Researcher: Which surface of the target does the binder cover?

Modeller: The target is an acyl carrier protein from Mollicutes. The binder, a nanobody, covers a patch of helices and adjoining loops that mixes hydrophobic and acidic side chains. All structures and binding outcomes here are computed predictions, with no assay behind them.

Researcher: The target sequence is MDYTDQIIKELKKQGVKGNLTSNTNLKEVGLDSLDLMDMVVKLEDKFNIMVPDEELENIKTIGDLDKLIIKLKG

The starting nanobody is EVQLVESGGGLVQPGGSLRLSCTASGMDFERNIFGWYRQAPGNQRELAATIVTALFADYADSVKGRFTISRDKNTVYLQMNSLKPEDTAVYYCHLLVFNRNGGKSDYWGQGTQVTVSS

Here is the predicted structure of the unmutated complex.
């Protein structure tokens, strides 16, 4: 199942603006490192997953996060 | 116990370069963010750069284009190029750890002096 809408909702809570899609680059939305880590921790809690550090290094877009959540969802 | 050990500071001429390093020990786990802060005489400690991964690093405006933060697991680096007298400060390694109980813990190194002067 697609988690893109939930990810977008969380980004908007962090103050991110604009038209967010699965192709949106996370670096370009204006989040700093603290905001990014806070969001990751919140998503881990929400979906009861733990993201390995090496997977974080591969995350560029909202779509990448969606795919990772699908992969890790247990 | 988490410990941060900085190295690489020193005296350089304007336009010179230095590479700072900091190794964290006593941690095995948790999500974290490395940072480099600096404090010049008479000023408050200020953020210079932070890093989560190679794709997610942030810089203060005053150092963008001149400083590059990088990390290799538990070691963080700060490559400082085109140094100016205004960069003279004690540079502190910082580690922010996201604890499992939902809290955050800050760890600081003892600092390494960088002096940019002719």
């Amino acid at each position: 199942m697609d988690y893109t809408d939930q990810i977008i909702k969380e980004l908007k809570k962090q103050g991110v603006k604009g038209n967010l899609t699965s192709n949106t680059n996370l670096k370009e939305v204006g989040l700093d490192s603290l905001d990014l880590m806070d969001m990751v921790v919140k998503l881990e809690d929400k979906f009861n997953i733990m993201v390995p550090d090496e997977e974080l290094e591969n995350i560029k877009t909202i779509g990448d996060l969606d795919k990772l959540i699908i992969k890790l969802k247990g | 116990e988490v410990q941060l050990v900085e190295s690489g500071g020193g005296l350089v001429q304007p336009g010179g370069s230095l590479r700072l390093s900091c190794t964290a020990s006593g941690m095995d786990f948790e999500r974290n963010i490395f940072g480099w802060y600096r404090q010049a005489p008479g000023n408050q400690r200020e953020l210079a750069a932070t890093i989560v991964t190679a794709l997610f690093a942030d810089y203060a405006d005053s150092v963008k284009g001149r400083f590059t933060i990088s990390r290799d697991k538990n070691t963080v680096y700060l490559q400082m190029n085109s140094l100016k007298p205004e960069d003279t400060a004690v540079y502190y390694c910082h580690l922010l750890v996201f604890n499992r109980n939902g809290g955050k813990s800050d760890y600081w190194g003892q600092g390494t002096q960088v002096t940019v002067s002719s």

Numbering runs sequentially along each chain, without an antibody scheme, and each step is compared with the parent, the best design so far. Does I33L+D58K reduce binding?

Modeller: No, predicted binding holds, and the parent stays. In CDR1, I33 packs against target S33, L34 and M37, while leucine keeps only L34. In CDR2, K58 trades aspartate's hydrogen bonds to target S33 for a salt bridge with target D32. Gains and losses may cancel.

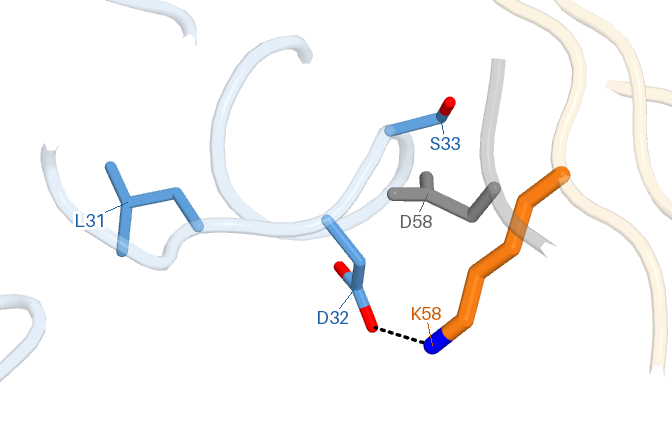
D58K beside target L31, D32 and S33, with the old side chain gray, the new one orange and the target blue. These views use one predicted model apiece and draw its polar contacts as dashes; the text counts only contacts that most of the models share.

Researcher: Tell me whether L55A gains or loses affinity.

Modeller: It gains predicted affinity and becomes the parent. Alanine keeps this CDR2 position's contact with target K60, and binder V52 now reaches target L36. The smaller side chain may let the loop settle more snugly.

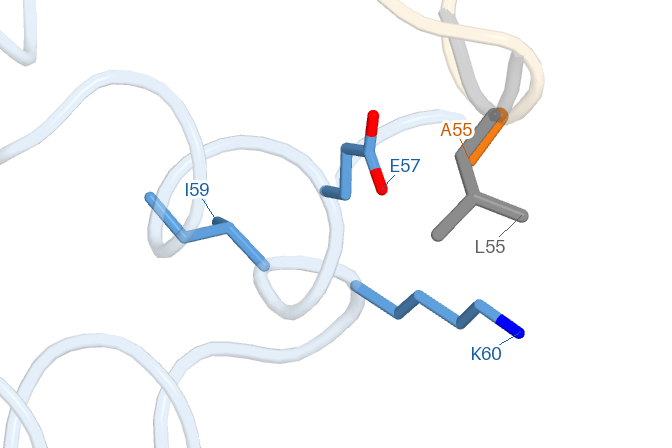
L55A with target E57, I59 and K60.

Researcher: What would you expect from I33A?

Modeller: Expect roughly unchanged binding, so the parent stays. Alanine gives up isoleucine's packing and only grazes target L34. The pose shifts: CDR2 loses contacts with target S33, L36 and K60 but gains others with K27, L56 and E57, which may compensate.

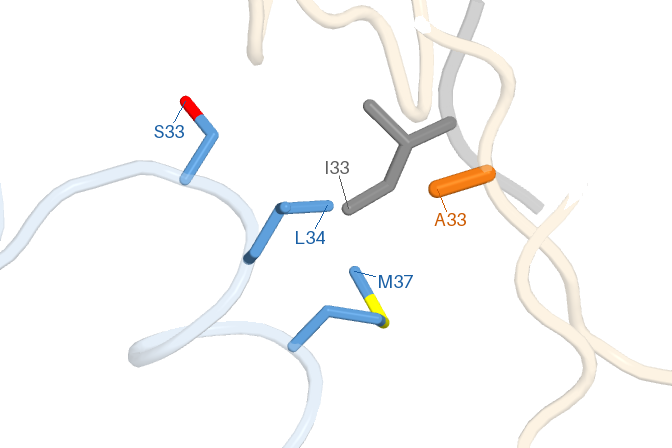
I33A with target S33, L34 and M37.

Researcher: How would you classify L96A?

Modeller: As affinity-reducing in the prediction. This CDR3 residue only brushes target L34 either way, but the pose shifts, and binder T50 and V52 lose their contacts with target S33, V52 also leaving L36. Leucine may support the binding surface indirectly.

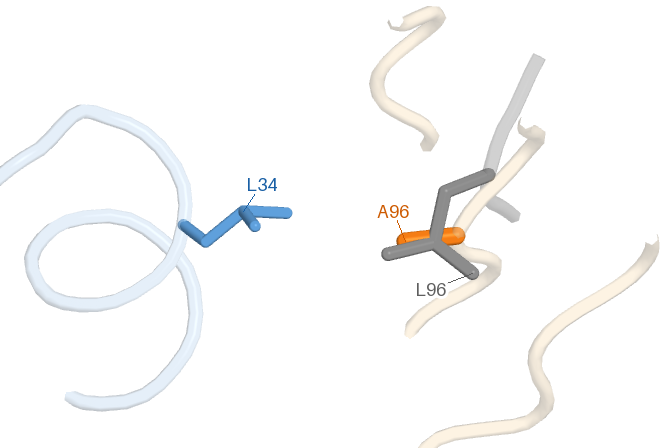
L96A with target L34.

Researcher: Does E30T reduce binding?

Modeller: No, it increases predicted binding and is carried forward. The CDR1 glutamate has no stable target contact, and threonine just skims target D53. Removing a negative charge near an acidic surface is a plausible reason.

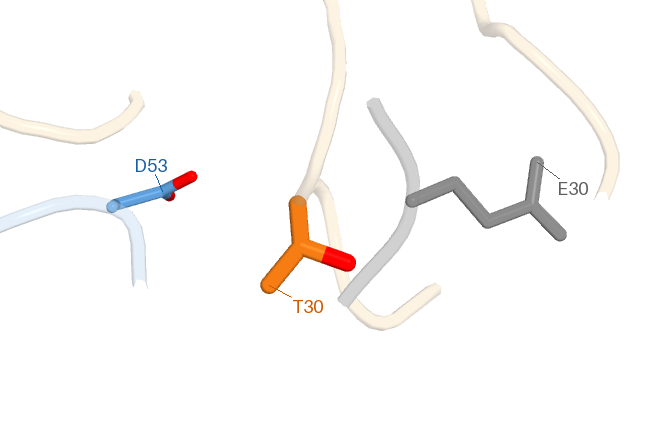
E30T with target D53.

Researcher: Does T50H gain or lose affinity?

Modeller: Neither; computed affinity is about the same, and T50 stays. Both side chains sit in CDR2 at the very edge of contact with target S33. Elsewhere, binder R31 gains a backbone hydrogen bond to target D53, while binder F98 leaves target D38 and binder D58 sits near the like-charged target D32.

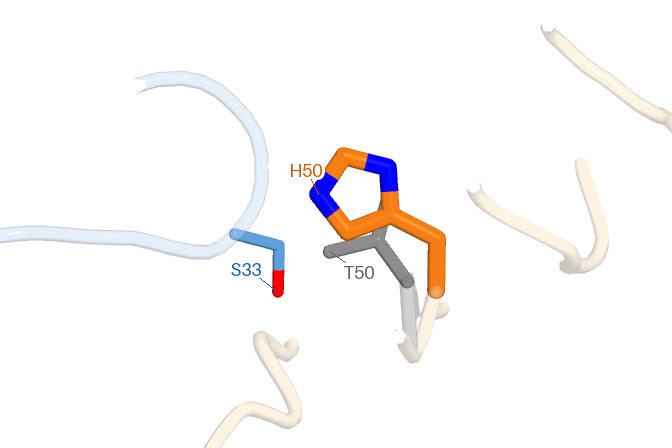
T50H with target S33.

Researcher: What should I expect from I33V+N101G?

Modeller: Stronger binding, probably, and this becomes the parent. Valine, one carbon smaller than isoleucine, keeps target S33 and M37 but lets go of L34, and binder R31 picks up target V41. Position 101 in CDR3 has no steady contact before or after. Neither mutation is tried alone, so the credit cannot be divided.

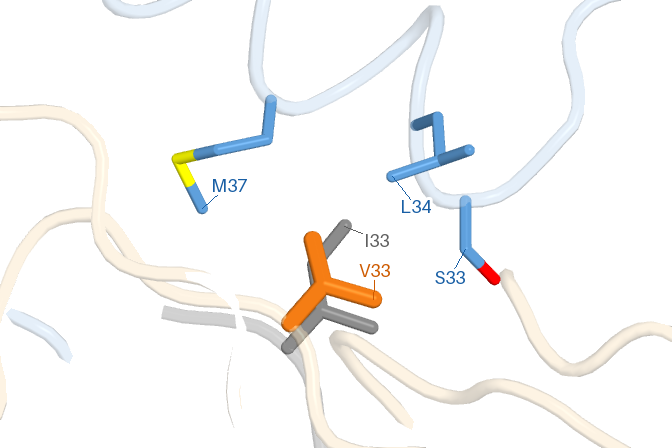
I33V with target S33, L34 and M37.

Researcher: Classify N99Y for me.

Modeller: It is predicted to be affinity-reducing, so the parent stays. The CDR3 asparagine has no lasting contact, and tyrosine only grazes target V41. Binder R31 actually gains contacts with target M37, V51 and D53, so the contacts don't explain the loss.

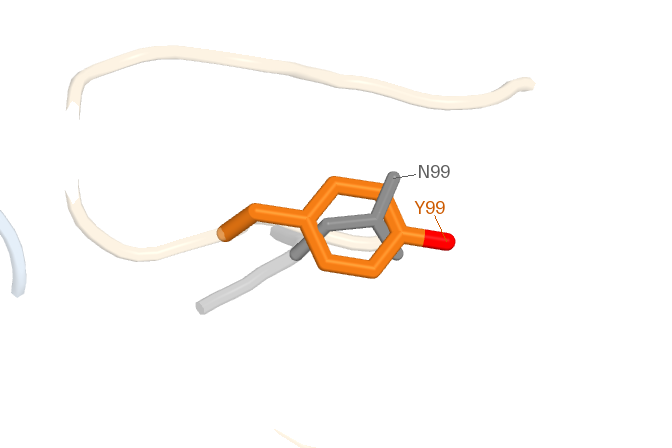
N99Y, with no target residue close enough to be drawn.

Researcher: Does T53I+A57I reduce binding?

Modeller: Yes, predicted binding falls sharply. I53 packs against target L56 and E57 just as threonine does, but I57 loses alanine's backbone hydrogen bond to target K27 and merely brushes S33. Neighbouring CDR2 residues lose target L26, L36 and K60. The added bulk may unseat the loop, though neither mutation can be blamed alone.

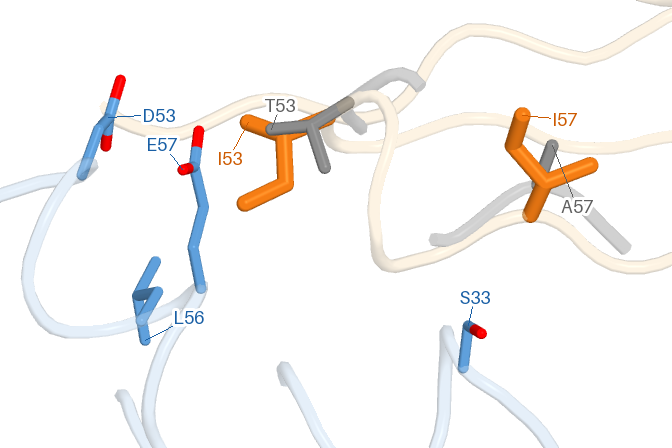
T53I+A57I with target S33, D53, L56 and E57, the old binder laid onto the new pose.

Researcher: Tell me whether V52A+N99Y gains or loses affinity.

Modeller: It gains predicted affinity, and both mutations enter the parent. In CDR2, A52 gives up valine's contact with target L36, keeps S33 and M37, and adds a backbone hydrogen bond to S33. Y99 again grazes target V41, with the same gains at binder R31. Since N99Y alone does worse on this parent, V52A appears to make the difference, perhaps by letting the backbone approach more closely.

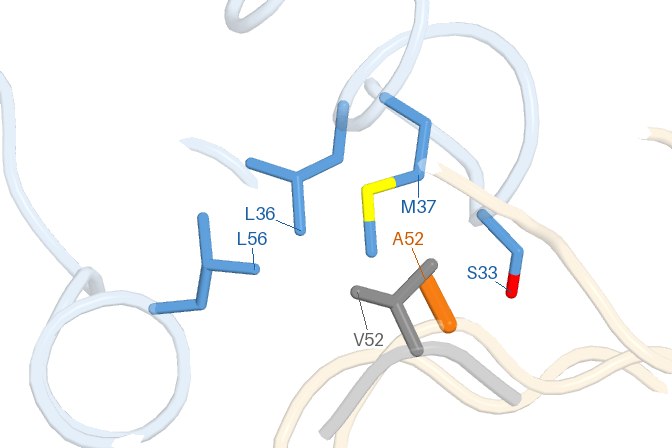
V52A with target S33, L36, M37 and L56.

Researcher: What would you expect if T50Y were applied?

Modeller: Expect much weaker binding. Threonine hardly reaches target S33, whereas tyrosine hydrogen-bonds to target D32 and packs against D32 and L34. Those added contacts don't account for the drop. Histidine is tolerated here in an earlier parent, so the longer tyrosine may exceed the room available.

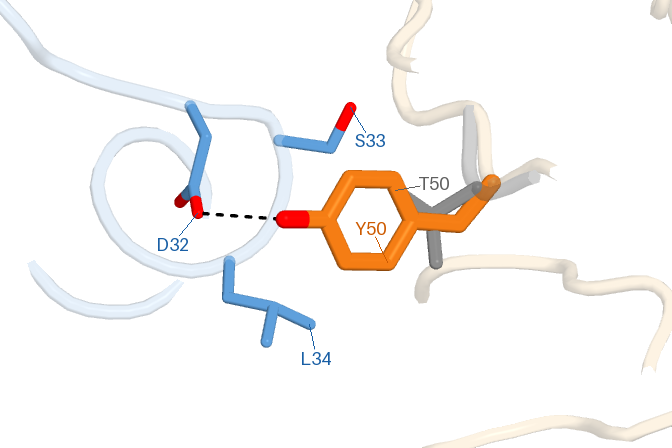
T50Y with target D32, S33 and L34.

Researcher: Is K104E affinity-enhancing, affinity-reducing or neutral?

Modeller: Affinity-reducing, by the prediction. The CDR3 lysine forms a salt bridge with target D38, and glutamate puts a like charge there instead. A new bridge from binder R100 to target D45 apparently cannot make up for it.

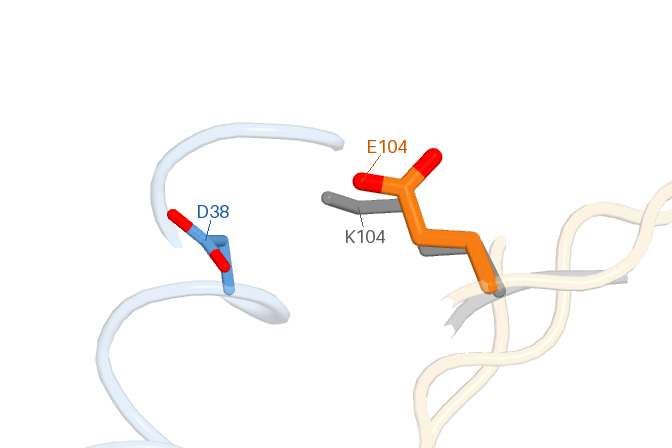
K104E with target D38.

Researcher: Does R31Y reduce binding?

Modeller: Yes, it reduces predicted binding. This CDR1 arginine packs against target M37, V41 and L56, hydrogen-bonds to the V51 backbone and forms salt bridges with E44 and D53. Tyrosine keeps the backbone bond, packs more widely and hydrogen-bonds to E44, but loses both bridges. Charge seems to matter more here than extra packing.

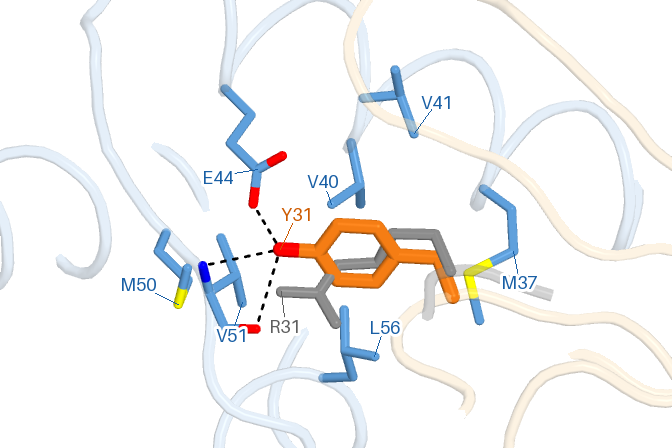
R31Y with target M37, V40, V41, E44, V51 and L56.

Researcher: Does A55G gain or lose affinity?

Modeller: It loses a great deal of predicted affinity. Glycine drops the contact with target K60, binder V33 and A52 lose contacts with target S33, and binder T53 leaves target L56. Alanine does better than both leucine and glycine, which suggests that a methyl group supplies enough packing without bulk or a floppy backbone.

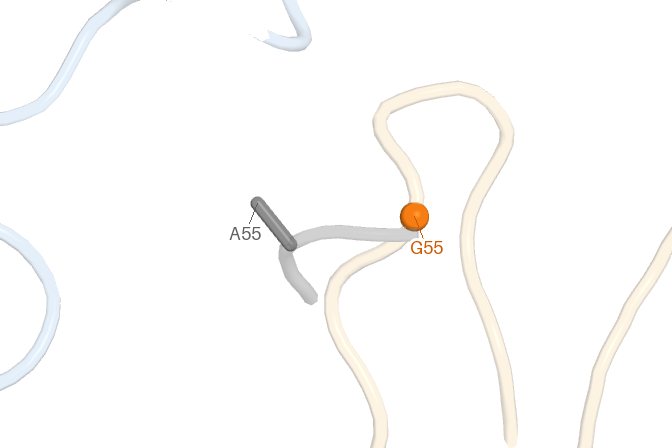
A55G, the old binder laid onto the new pose, with no target residue close enough to be drawn.

Researcher: What should I expect from F56Q?

Modeller: Much weaker binding, most likely. The CDR2 phenylalanine rests against target L26, K27, L31 and L36. Glutamine keeps only the backbone hydrogen bond to target S33, and binder A52 loses S33 and M37 too. The ring probably anchors the loop in a largely hydrophobic spot that suits a polar amide poorly.

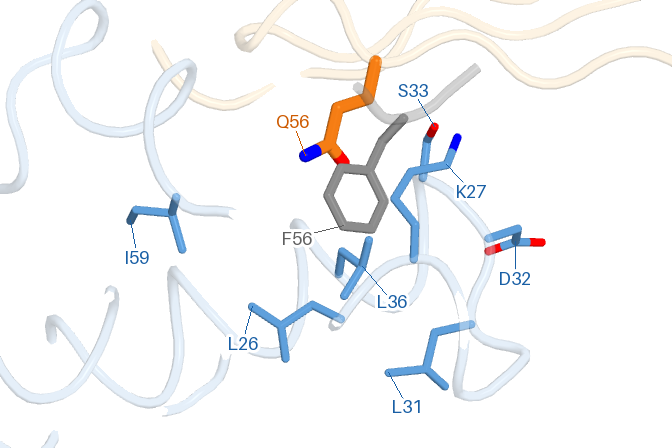
F56Q with target L26, K27, L31, S33 and L36.

Researcher: How would you classify K104N?

Modeller: As affinity-reducing in the model. Asparagine loses the salt bridge with target D38 and makes no steady contact in its place. Since a neutral residue also does worse, the lysine's attraction appears valuable in itself, beyond avoiding glutamate's repulsion.

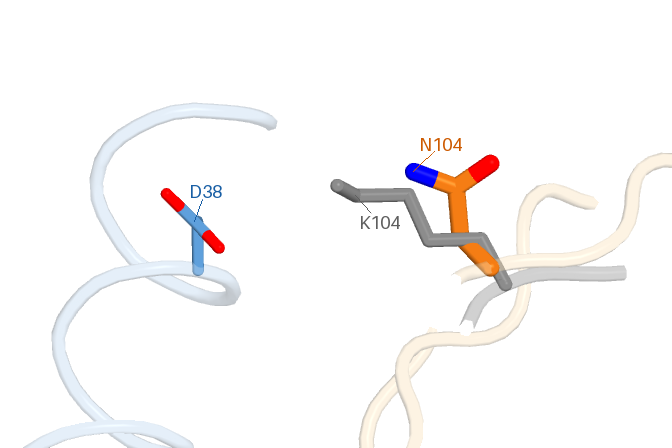
K104N with target D38.

Researcher: Which design is best overall?

Modeller: The parent from step 10, carrying E30T+I33V+V52A+L55A+N99Y+N101G. It is predicted to bind far better than the start, with a confidently modelled interface. Its sequence is EVQLVESGGGLVQPGGSLRLSCTASGMDFTRNVFGWYRQAPGNQRELAATIATAAFADYADSVKGRFTISRDKNTVYLQMNSLKPEDTAVYYCHLLVFYRGGGKSDYWGQGTQVTVSS

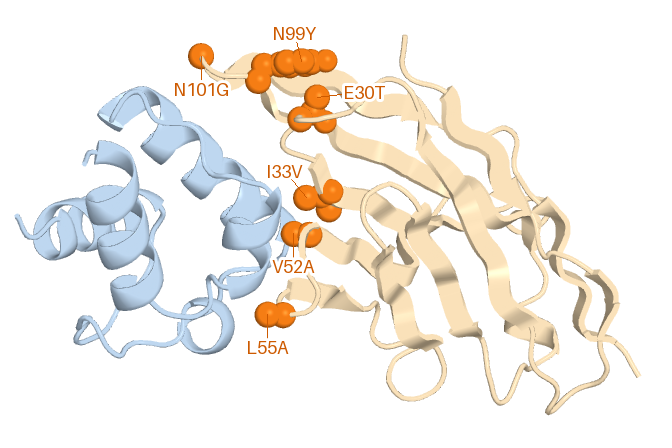
The final complex, target pale blue and binder pale orange, with side chains that differ from the start as orange spheres.

Researcher: So what does this target want from a binder?

Modeller: The predictions favor an aromatic anchor at binder F56, against target L26, L31 and L36, within a compact CDR2. Alanine suits binder positions 52 and 55, and the loop's backbone hydrogen-bonds to target K27, S33 and E57. Binder D58 also bonds to target S33, while binder V33 and F98 cover target L34 and M37, with some latitude at position 33.

They also favor positive charges facing the target's acids: binder R31 at target E44 and D53, and binder K104 at target D38, with neutral threonine preferred to glutamate at binder position 30. Binder R100 adds hydrogen bonds around target E44, N48 and I49, though no step tests it.

In the binder, they argue against tyrosine at 50, paired isoleucines at 53 and 57, glycine at 55, glutamine at 56, trimming L96 to alanine, and giving up the charge at 31 or 104. Extra contacts alone are no guarantee of better predicted binding.